Mutating a nanobody against a bacterial GAF domain protein

The target is a GAF domain-containing protein from Bacteroidia, and the sequence used may be just one domain of it. The site takes in Leu25, Phe26 and His150 on helices; Ile46, Leu47, Asp48, Val55, Leu56, Gly57, Pro58 and Val119 on strands; and Glu22, Asp23, Gln49, Glu50 and Phe151 in loops.

Target sequence: MTSPDFPATFQKVSDLINLNPEDLLFRICQLLKQEVYHYDWVGFYILDQEKNELVLGPYVGKPTQHTNIAIGKGICGQVAESGRTMVVQDVTQVENYISCGLDVQSEIVVPVMKDGLFVAELDIDSHSPAPFTEEDSKFLARICEMLASHF

Starting nanobody: QVQLVESGGGLVQAGDSLRLSCAASGRTFGILTRAWFRQAPGKEREFVAAIIVPDGSTYYADSVRGRFTISKDNAKNTVNLRMNSLKSEDTAIYYCAAGYFYGVEPFDEPEEYRYWGQGTQVTVSS

In silico complex, binder last:
């Protein structure tokens, strides 16, 4: 296995966003999981302002019980509250963690911010320990920046 | 913050037709499946019809197949249910629902839908 080619993958994601198909978010999840071998679950959580909670959107990977997540709860809820990316290289070291599955070892959650307001987040689980680098964070942040106008 | 609002319910005679509408508003980006469910007094909520937004594929419960038609109006972000040849057993509160999933297999499971309307009553008198 070779290291991820983030520039090439970003170009594919950028082309997909510009095409703007009706199933864009689902296709982004598919593409990310296919192109980056340590992305084992890829999904979006979308803010429901009336209920003040995150609602599970499109995803690729094993089904999850966490279809609704309170703001401030777990890694996802903390990112929704702070509006800042959270990288967890070892989930066993985090007290405020909602277990996504037995095989999950690490997680990165990247907010989608529209006009300074949190609207959604990209959630990626990995079965690998400490797989995320600064390159992952930058790559995913660029994707979420491009998606903001679609929300 | 997706809002679903049903309209078009009412009291009709057996054999009549009725059209329900469900307007969606708010942040609907990413929604792929729209559906109708119904709940008669004392019964569990049951699936009626679904439409897959990207390709327009439609699915129906056996009890309504051939009598009901689900369709979408993308310009108005509205899903309609045309109900022909109504029977007394069609009496129920009809709910529209929206989900982020794509594909056929969970379309008849209420727990897979993230947003629900408040419902509209349909009463069919004999």

Every structure, and every gain, loss or tie below, is a computed estimate rather than a measurement. Numbering runs sequentially along each chain, with no antibody scheme. All mutations are in the nanobody, whose binding loops are CDR1, CDR2 and CDR3. Each variant is made from and compared with the template, the best design so far.

Problem. CDR3 Arg114 rests against the target's Val55 and Thr67. What does p.Arg114Asn do?

Solution. The variant is more likely to bind, by the model, and becomes the template. Asn114 keeps only Val55. Elsewhere, nanobody Leu32 reaches the target's Pro58, and framework Lys72 forms a salt bridge with the target's Glu22. The shorter, neutral side chain may let the nanobody settle differently.

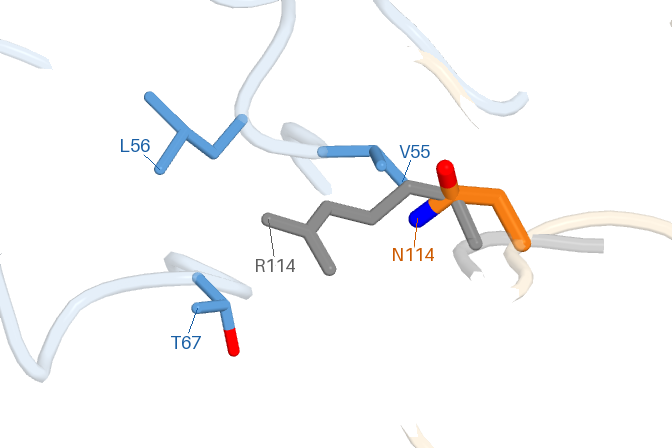
Position 114 in p.Arg114Asn, with the old side chain gray, the new one orange, and target Val55, Leu56 and Thr67 blue. In every panel, a dashed line is a polar contact in that particular model; only those that persist from model to model count as bonds in the text.

Problem. CDR1 Arg27 lies against the target's Val119 and Phe151, CDR2 Val53 against its Glu22, and CDR3 Tyr100 against its Ile46, Val55, Gly57 and Pro58. How do p.Arg27Asn, p.Val53Arg and p.Tyr100Met fare together?

Solution. The model rates binding far less likely and cannot place the nanobody with confidence. Three contact points change at once, so no single mutation can be blamed.

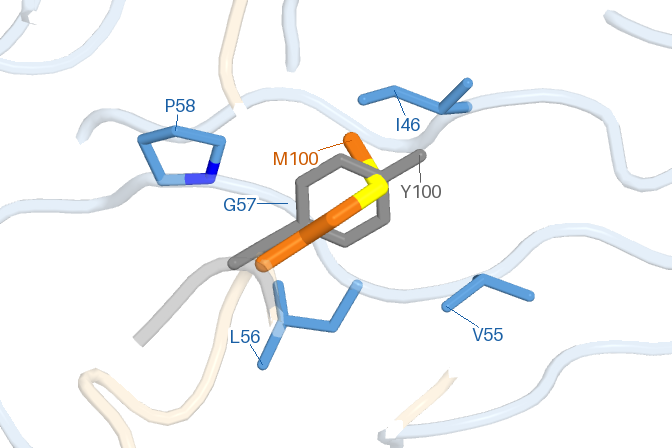
The p.Tyr100Met mutation, laid onto the template's pose, by target Ile46 and Val55 to Pro58.

Problem. CDR3 Gly99 has no lasting contact with the target. What follows from p.Gly99Ala?

Solution. Binding becomes less likely, by the model. Ala99 makes no lasting contact either, and nanobody Arg27 loses the target's Phe151. Glycine may allow a backbone shape or close fit that an added methyl group disturbs.

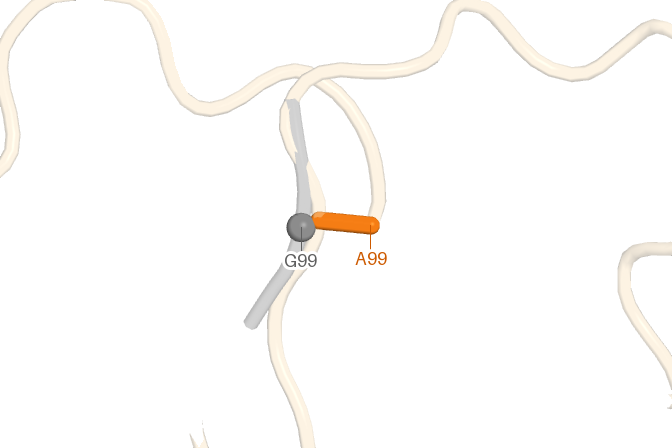
The p.Gly99Ala mutation, with no target residue near enough to draw.

Problem. Tyr100 covers the target's Ile46, Val55, Gly57 and Pro58. What is the effect of p.Tyr100Arg alone?

Solution. This variant is far less likely to bind, by the model, and has no reliable pose. A flexible, charged side chain is probably a poor substitute for a broad ring on this nonpolar patch.

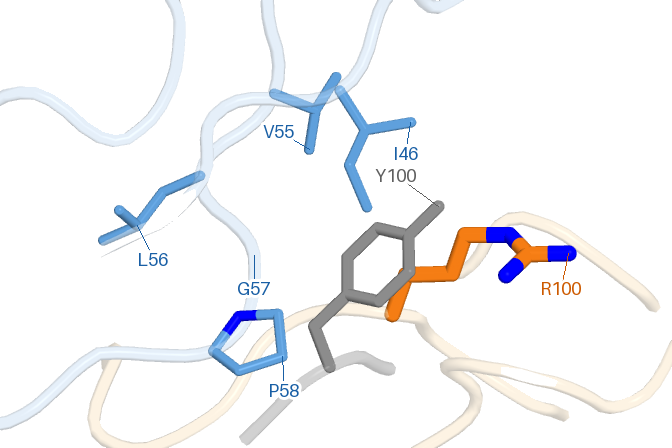
The p.Tyr100Arg mutation beside target Ile46 and Val55 to Pro58.

Problem. Arg27, Val53 and Tyr100 still meet the target at Val119 and Phe151, at Glu22, and at the strand patch, respectively. What about p.Arg27Lys, p.Val53Ala and p.Tyr100His together?

Solution. The predicted chance of binding falls steeply, and no dependable pose emerges. Keeping a positive charge at 27 and a ring at 100 is not enough in this combination.

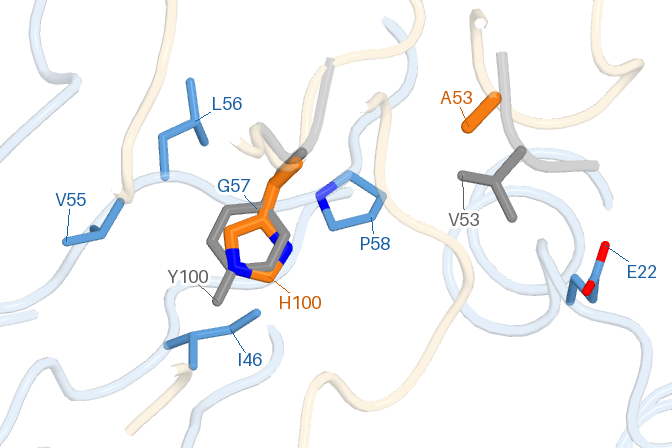
The p.Tyr100His and p.Val53Ala mutations, laid onto the template's pose, with target Glu22, Ile46 and Val55 to Pro58.

Problem. CDR1 Phe29 nestles among the target's Leu24, Leu25, His150 and Phe151. How does p.Phe29Lys compare?

Solution. By the model, it is much less likely to bind, and its placement is uncertain. Burying a charge among these largely hydrophobic residues is probably costly.

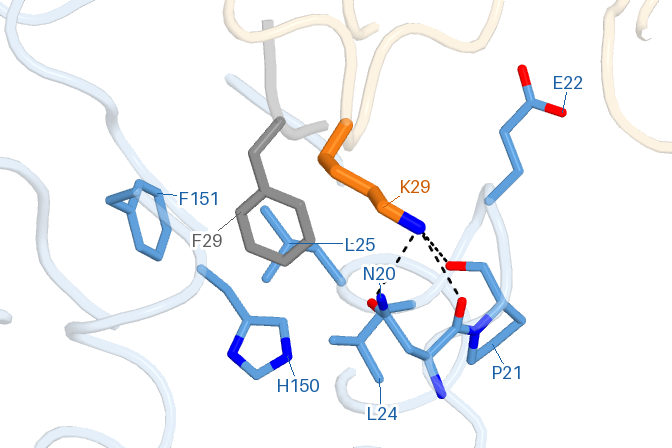
The p.Phe29Lys mutation near target Asn20, Pro21, Glu22, Leu24, Leu25, His150 and Phe151.

Problem. Phe29 occupies that same cluster, Val53 touches the target's Glu22, and CDR3 Tyr102 leans on its Phe26. What comes of p.Phe29Met, p.Val53Met and p.Tyr102Arg?

Solution. The variant is about as likely to bind, by the model, so the template stays. Met29 keeps the partners of phenylalanine, while Met53 only grazes Glu22. Arg102 hydrogen-bonds to the backbone of the target's Leu56 and Gly57 and lies against Leu56 and Tyr59. Nanobody Phe101 gains the target's Asp23 and Phe26, and nanobody Leu32 trades Pro58 for Glu22. Gains and losses may cancel.

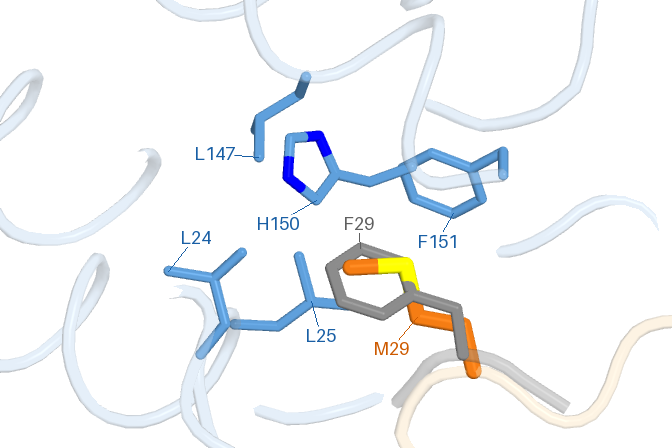
The p.Phe29Met mutation among target Leu24, Leu25, Leu147, His150 and Phe151.

Problem. CDR1 Leu32 spans the target's Asp23, Phe26 and Pro58. What happens with p.Leu32Val?

Solution. The model finds it less likely to bind. Val32 retains only Asp23, and nanobody Asn74 loses a hydrogen bond to the target's Glu22. Valine seems too short to reach the two rings.

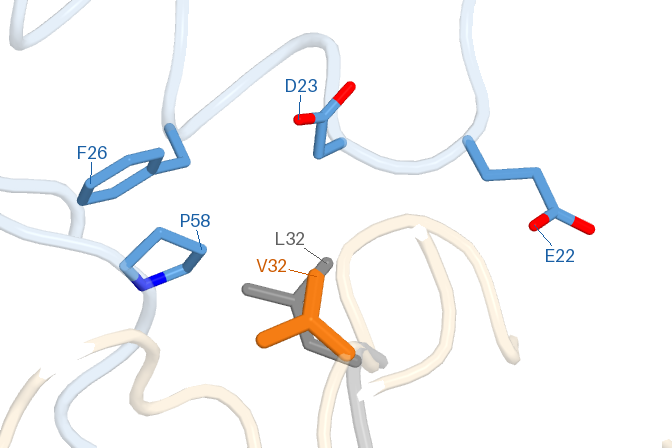
The p.Leu32Val mutation with target Glu22, Asp23, Phe26 and Pro58.

Problem. Phe29 contacts the target's Leu24, Leu25, His150 and Phe151, CDR2 Pro54 meets its Glu22 and Asp23, and CDR3 Asp108 has no persistent partner. What do p.Phe29Val, p.Pro54Ser and p.Asp108Ser do?

Solution. Together they make binding more likely, by the model, and all three enter the template. Val29 keeps Leu25, His150 and Phe151, Ser54 keeps Asp23, and Ser108 stays free. Nanobody Asn74 and Asn114 let go of the target's Glu22 and Val55, respectively. The contacts do not explain the gain, and no one mutation can claim it.

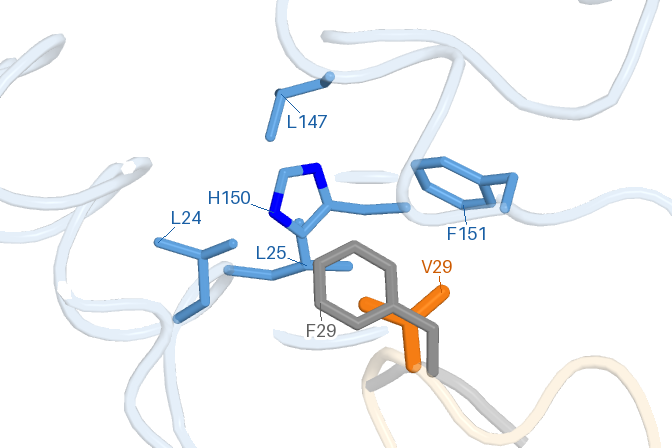
The p.Phe29Val mutation among target Leu24, Leu25, Leu147, His150 and Phe151.

Problem. CDR3 Phe107 makes no stable target contact. How does p.Phe107Leu fare?

Solution. The modelled likelihood of binding rises, and Leu107 joins the template. It has no stable contact either, so any benefit is presumably indirect, perhaps through the shape of CDR3.

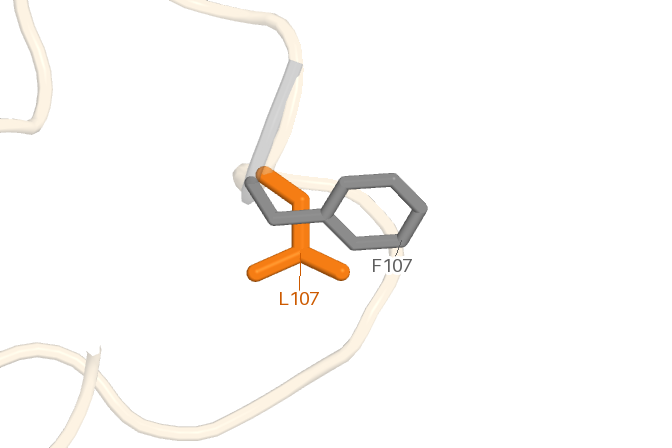
The p.Phe107Leu mutation, with no target residue close enough to show.

Problem. Tyr102 lies against the target's Phe26. What does p.Tyr102Asp do?

Solution. It leaves the nanobody less likely to bind, by the model. Asp102 hardly reaches Phe26. A short, negative side chain probably offers little here, whereas the longer arginine found other partners.

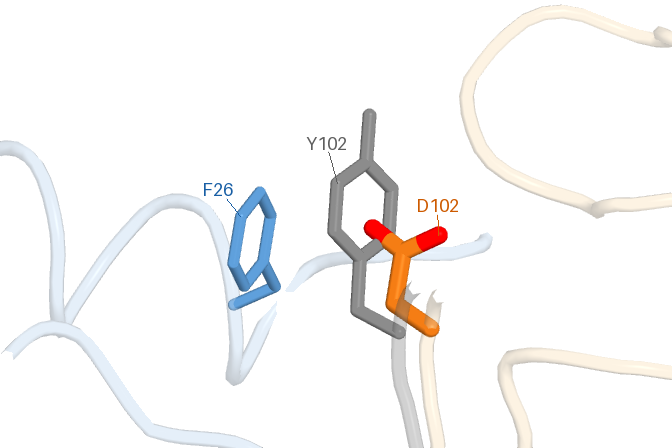
The p.Tyr102Asp mutation beside target Phe26.

Problem. Gly99 still has no lasting target contact. How does p.Gly99Ala behave in the current template?

Solution. This time the model makes binding far less likely. Ala99 gains no partner, while nanobody Val29 loses the target's His150 and nanobody Val53 loses its Glu22. Distant losses in both backgrounds suggest that glycine helps position the loops.

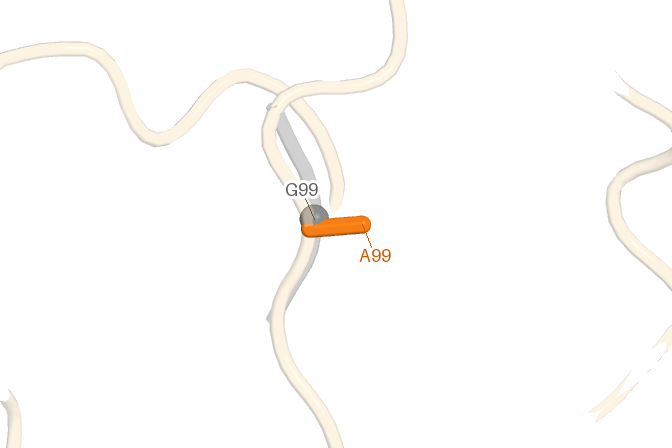
The p.Gly99Ala mutation, with no target residue within drawing range.

Problem. Leu32 touches the target's Asp23, Phe26 and Pro58. What results from p.Leu32Thr?

Solution. Binding is far less likely, by the model, with no trustworthy pose. Threonine is as short as valine and adds a hydroxyl, which probably suits Phe26 and Pro58 poorly.

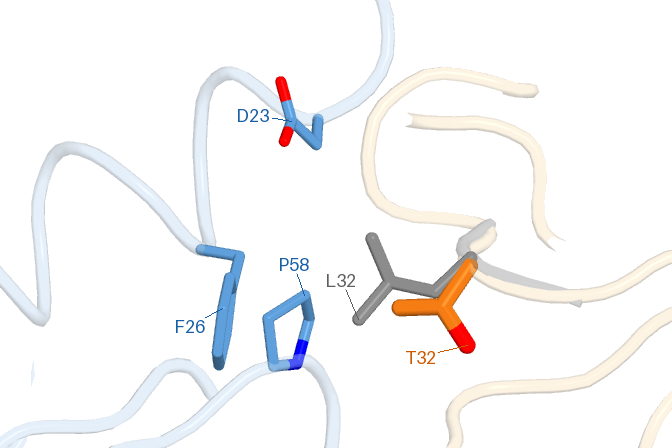
The p.Leu32Thr mutation, laid onto the template's pose, with target Asp23, Phe26 and Pro58.

Problem. CDR1 Ile31 only brushes the target's Glu22. What is the effect of p.Ile31Thr?

Solution. The variant is much less likely to bind, according to the model, which settles on no clear pose. So faint a contact does not explain this. Isoleucine may support the fold of CDR1.

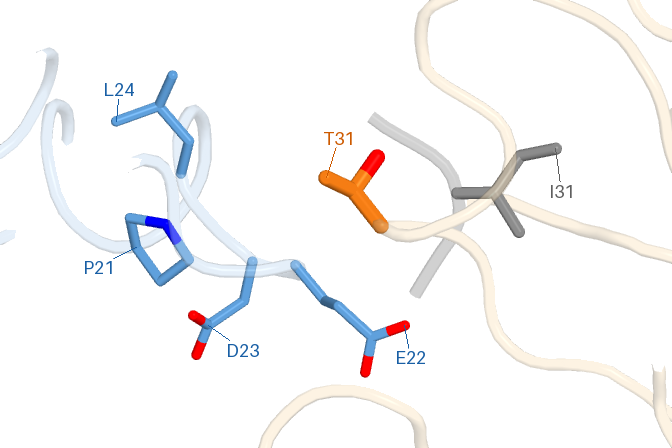
The p.Ile31Thr mutation, laid onto the template's pose, with target Pro21 to Leu24.

Problem. Tyr100 still covers the target's Ile46, Val55, Gly57 and Pro58. What does p.Tyr100His do by itself?

Solution. The predicted likelihood of binding drops sharply, and the pose becomes unreliable. The smaller, more polar ring apparently cannot cover the patch. This mutation could alone account for the earlier result with Lys27 and Ala53.

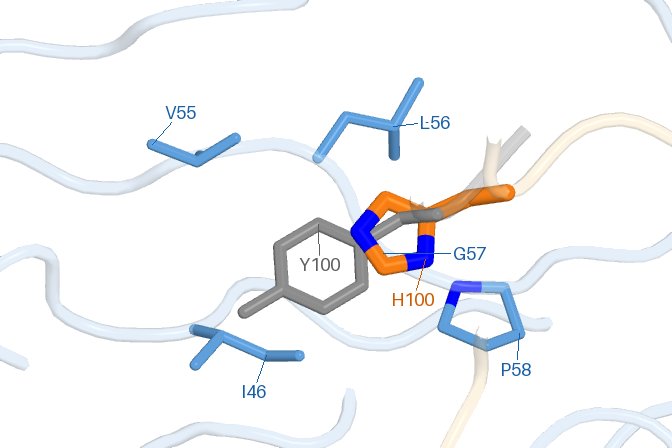
The p.Tyr100His mutation beside target Ile46 and Val55 to Pro58.

Problem. Ile31 sits just within reach of the target's Glu22. How does p.Ile31Glu compare?

Solution. The model judges it far less likely to bind and gives no firm placement. Repulsion from the target's Glu22 and Asp23 may contribute, but neutral threonine also fares badly, so lost hydrophobic bulk is the likelier shared cause.

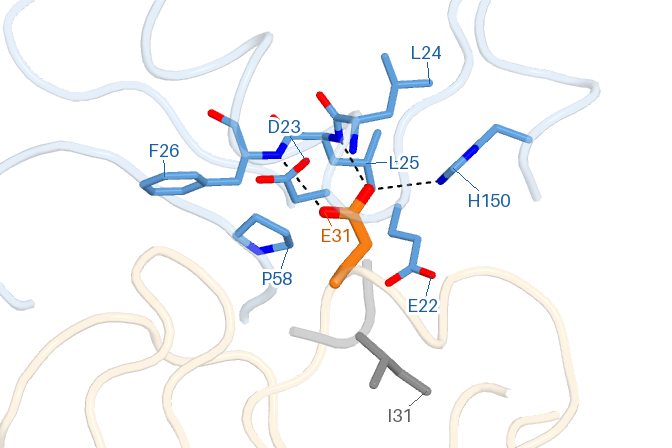
The p.Ile31Glu mutation near target Glu22 to Phe26, Pro58 and His150.

Problem. Arg27 stretches over the target's Val119 and Phe151. What follows from p.Arg27Leu?

Solution. Far less likely to bind is the model's verdict. Leu27 keeps only Phe151, and nanobody Val29 loses the target's His150. Arginine's reach, and perhaps its charged tip, seems to matter more than hydrophobicity.

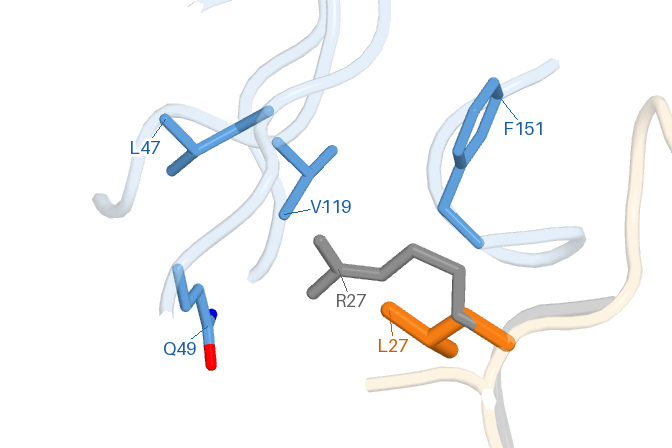
The p.Arg27Leu mutation with target Leu47, Gln49, Val119 and Phe151.

Problem. Leu32 bridges the target's Asp23, Phe26 and Pro58. What happens with p.Leu32Gly?

Solution. By the model, binding is much less likely. Gly32 holds no lasting contact, and a new hydrogen bond from nanobody Gln1 to the target's Asp48 does not compensate. Removing the side chain probably leaves a gap.

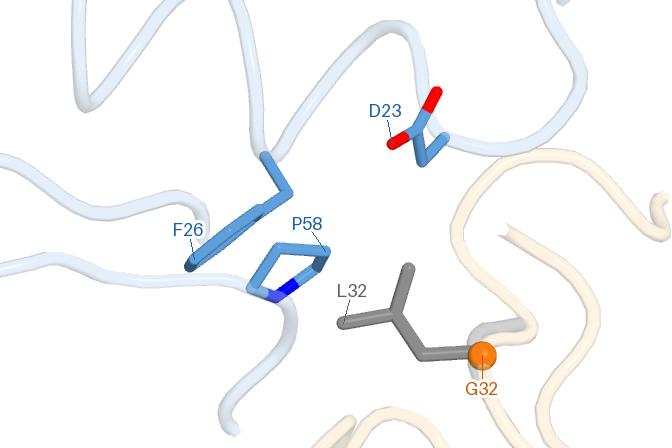
The p.Leu32Gly mutation with target Asp23, Phe26 and Pro58.

The best design carries p.Phe29Val, p.Pro54Ser, p.Phe107Leu, p.Asp108Ser and p.Arg114Asn. By the model, it is far more likely to bind than the start, and its interface is confidently predicted.

Final nanobody: QVQLVESGGGLVQAGDSLRLSCAASGRTVGILTRAWFRQAPGKEREFVAAIIVSDGSTYYADSVRGRFTISKDNAKNTVNLRMNSLKSEDTAIYYCAAGYFYGVEPLSEPEEYNYWGQGTQVTVSS

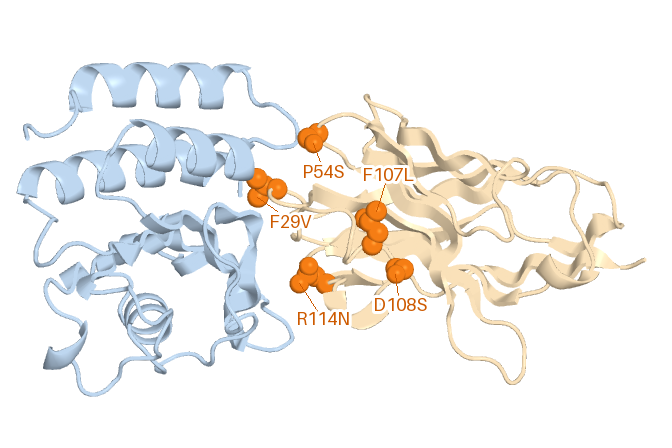
The whole final complex, with the target pale blue, the nanobody pale orange, and side chains that differ from the start as orange spheres.

For this target, the predictions favor a largely hydrophobic core of contacts. That means nanobody Tyr100 over the target's Ile46, Val55, Gly57 and Pro58, Leu32 reaching its Phe26 and Pro58, and Tyr102 on its Phe26. Nanobody position 29 suits a nonpolar side chain against the target's Leu25, His150 and Phe151, though it need not be aromatic, and position 27 suits arginine across Val119 and Phe151. Around this core, nanobody Val53 and Lys72 meet the target's Glu22, Ser54 meets its Asp23, and Gln1 hydrogen-bonds to its Gln49 backbone and touches Glu50.

The predictions also favor nanobody Ile31, Gly99, Leu107 and Asn114, despite little or no direct contact. They argue against lysine at 29, polar replacements at 31, anything shorter than leucine at 32, even a methyl group at 99, arginine or histidine at 100, aspartate at 102 and leucine at 27.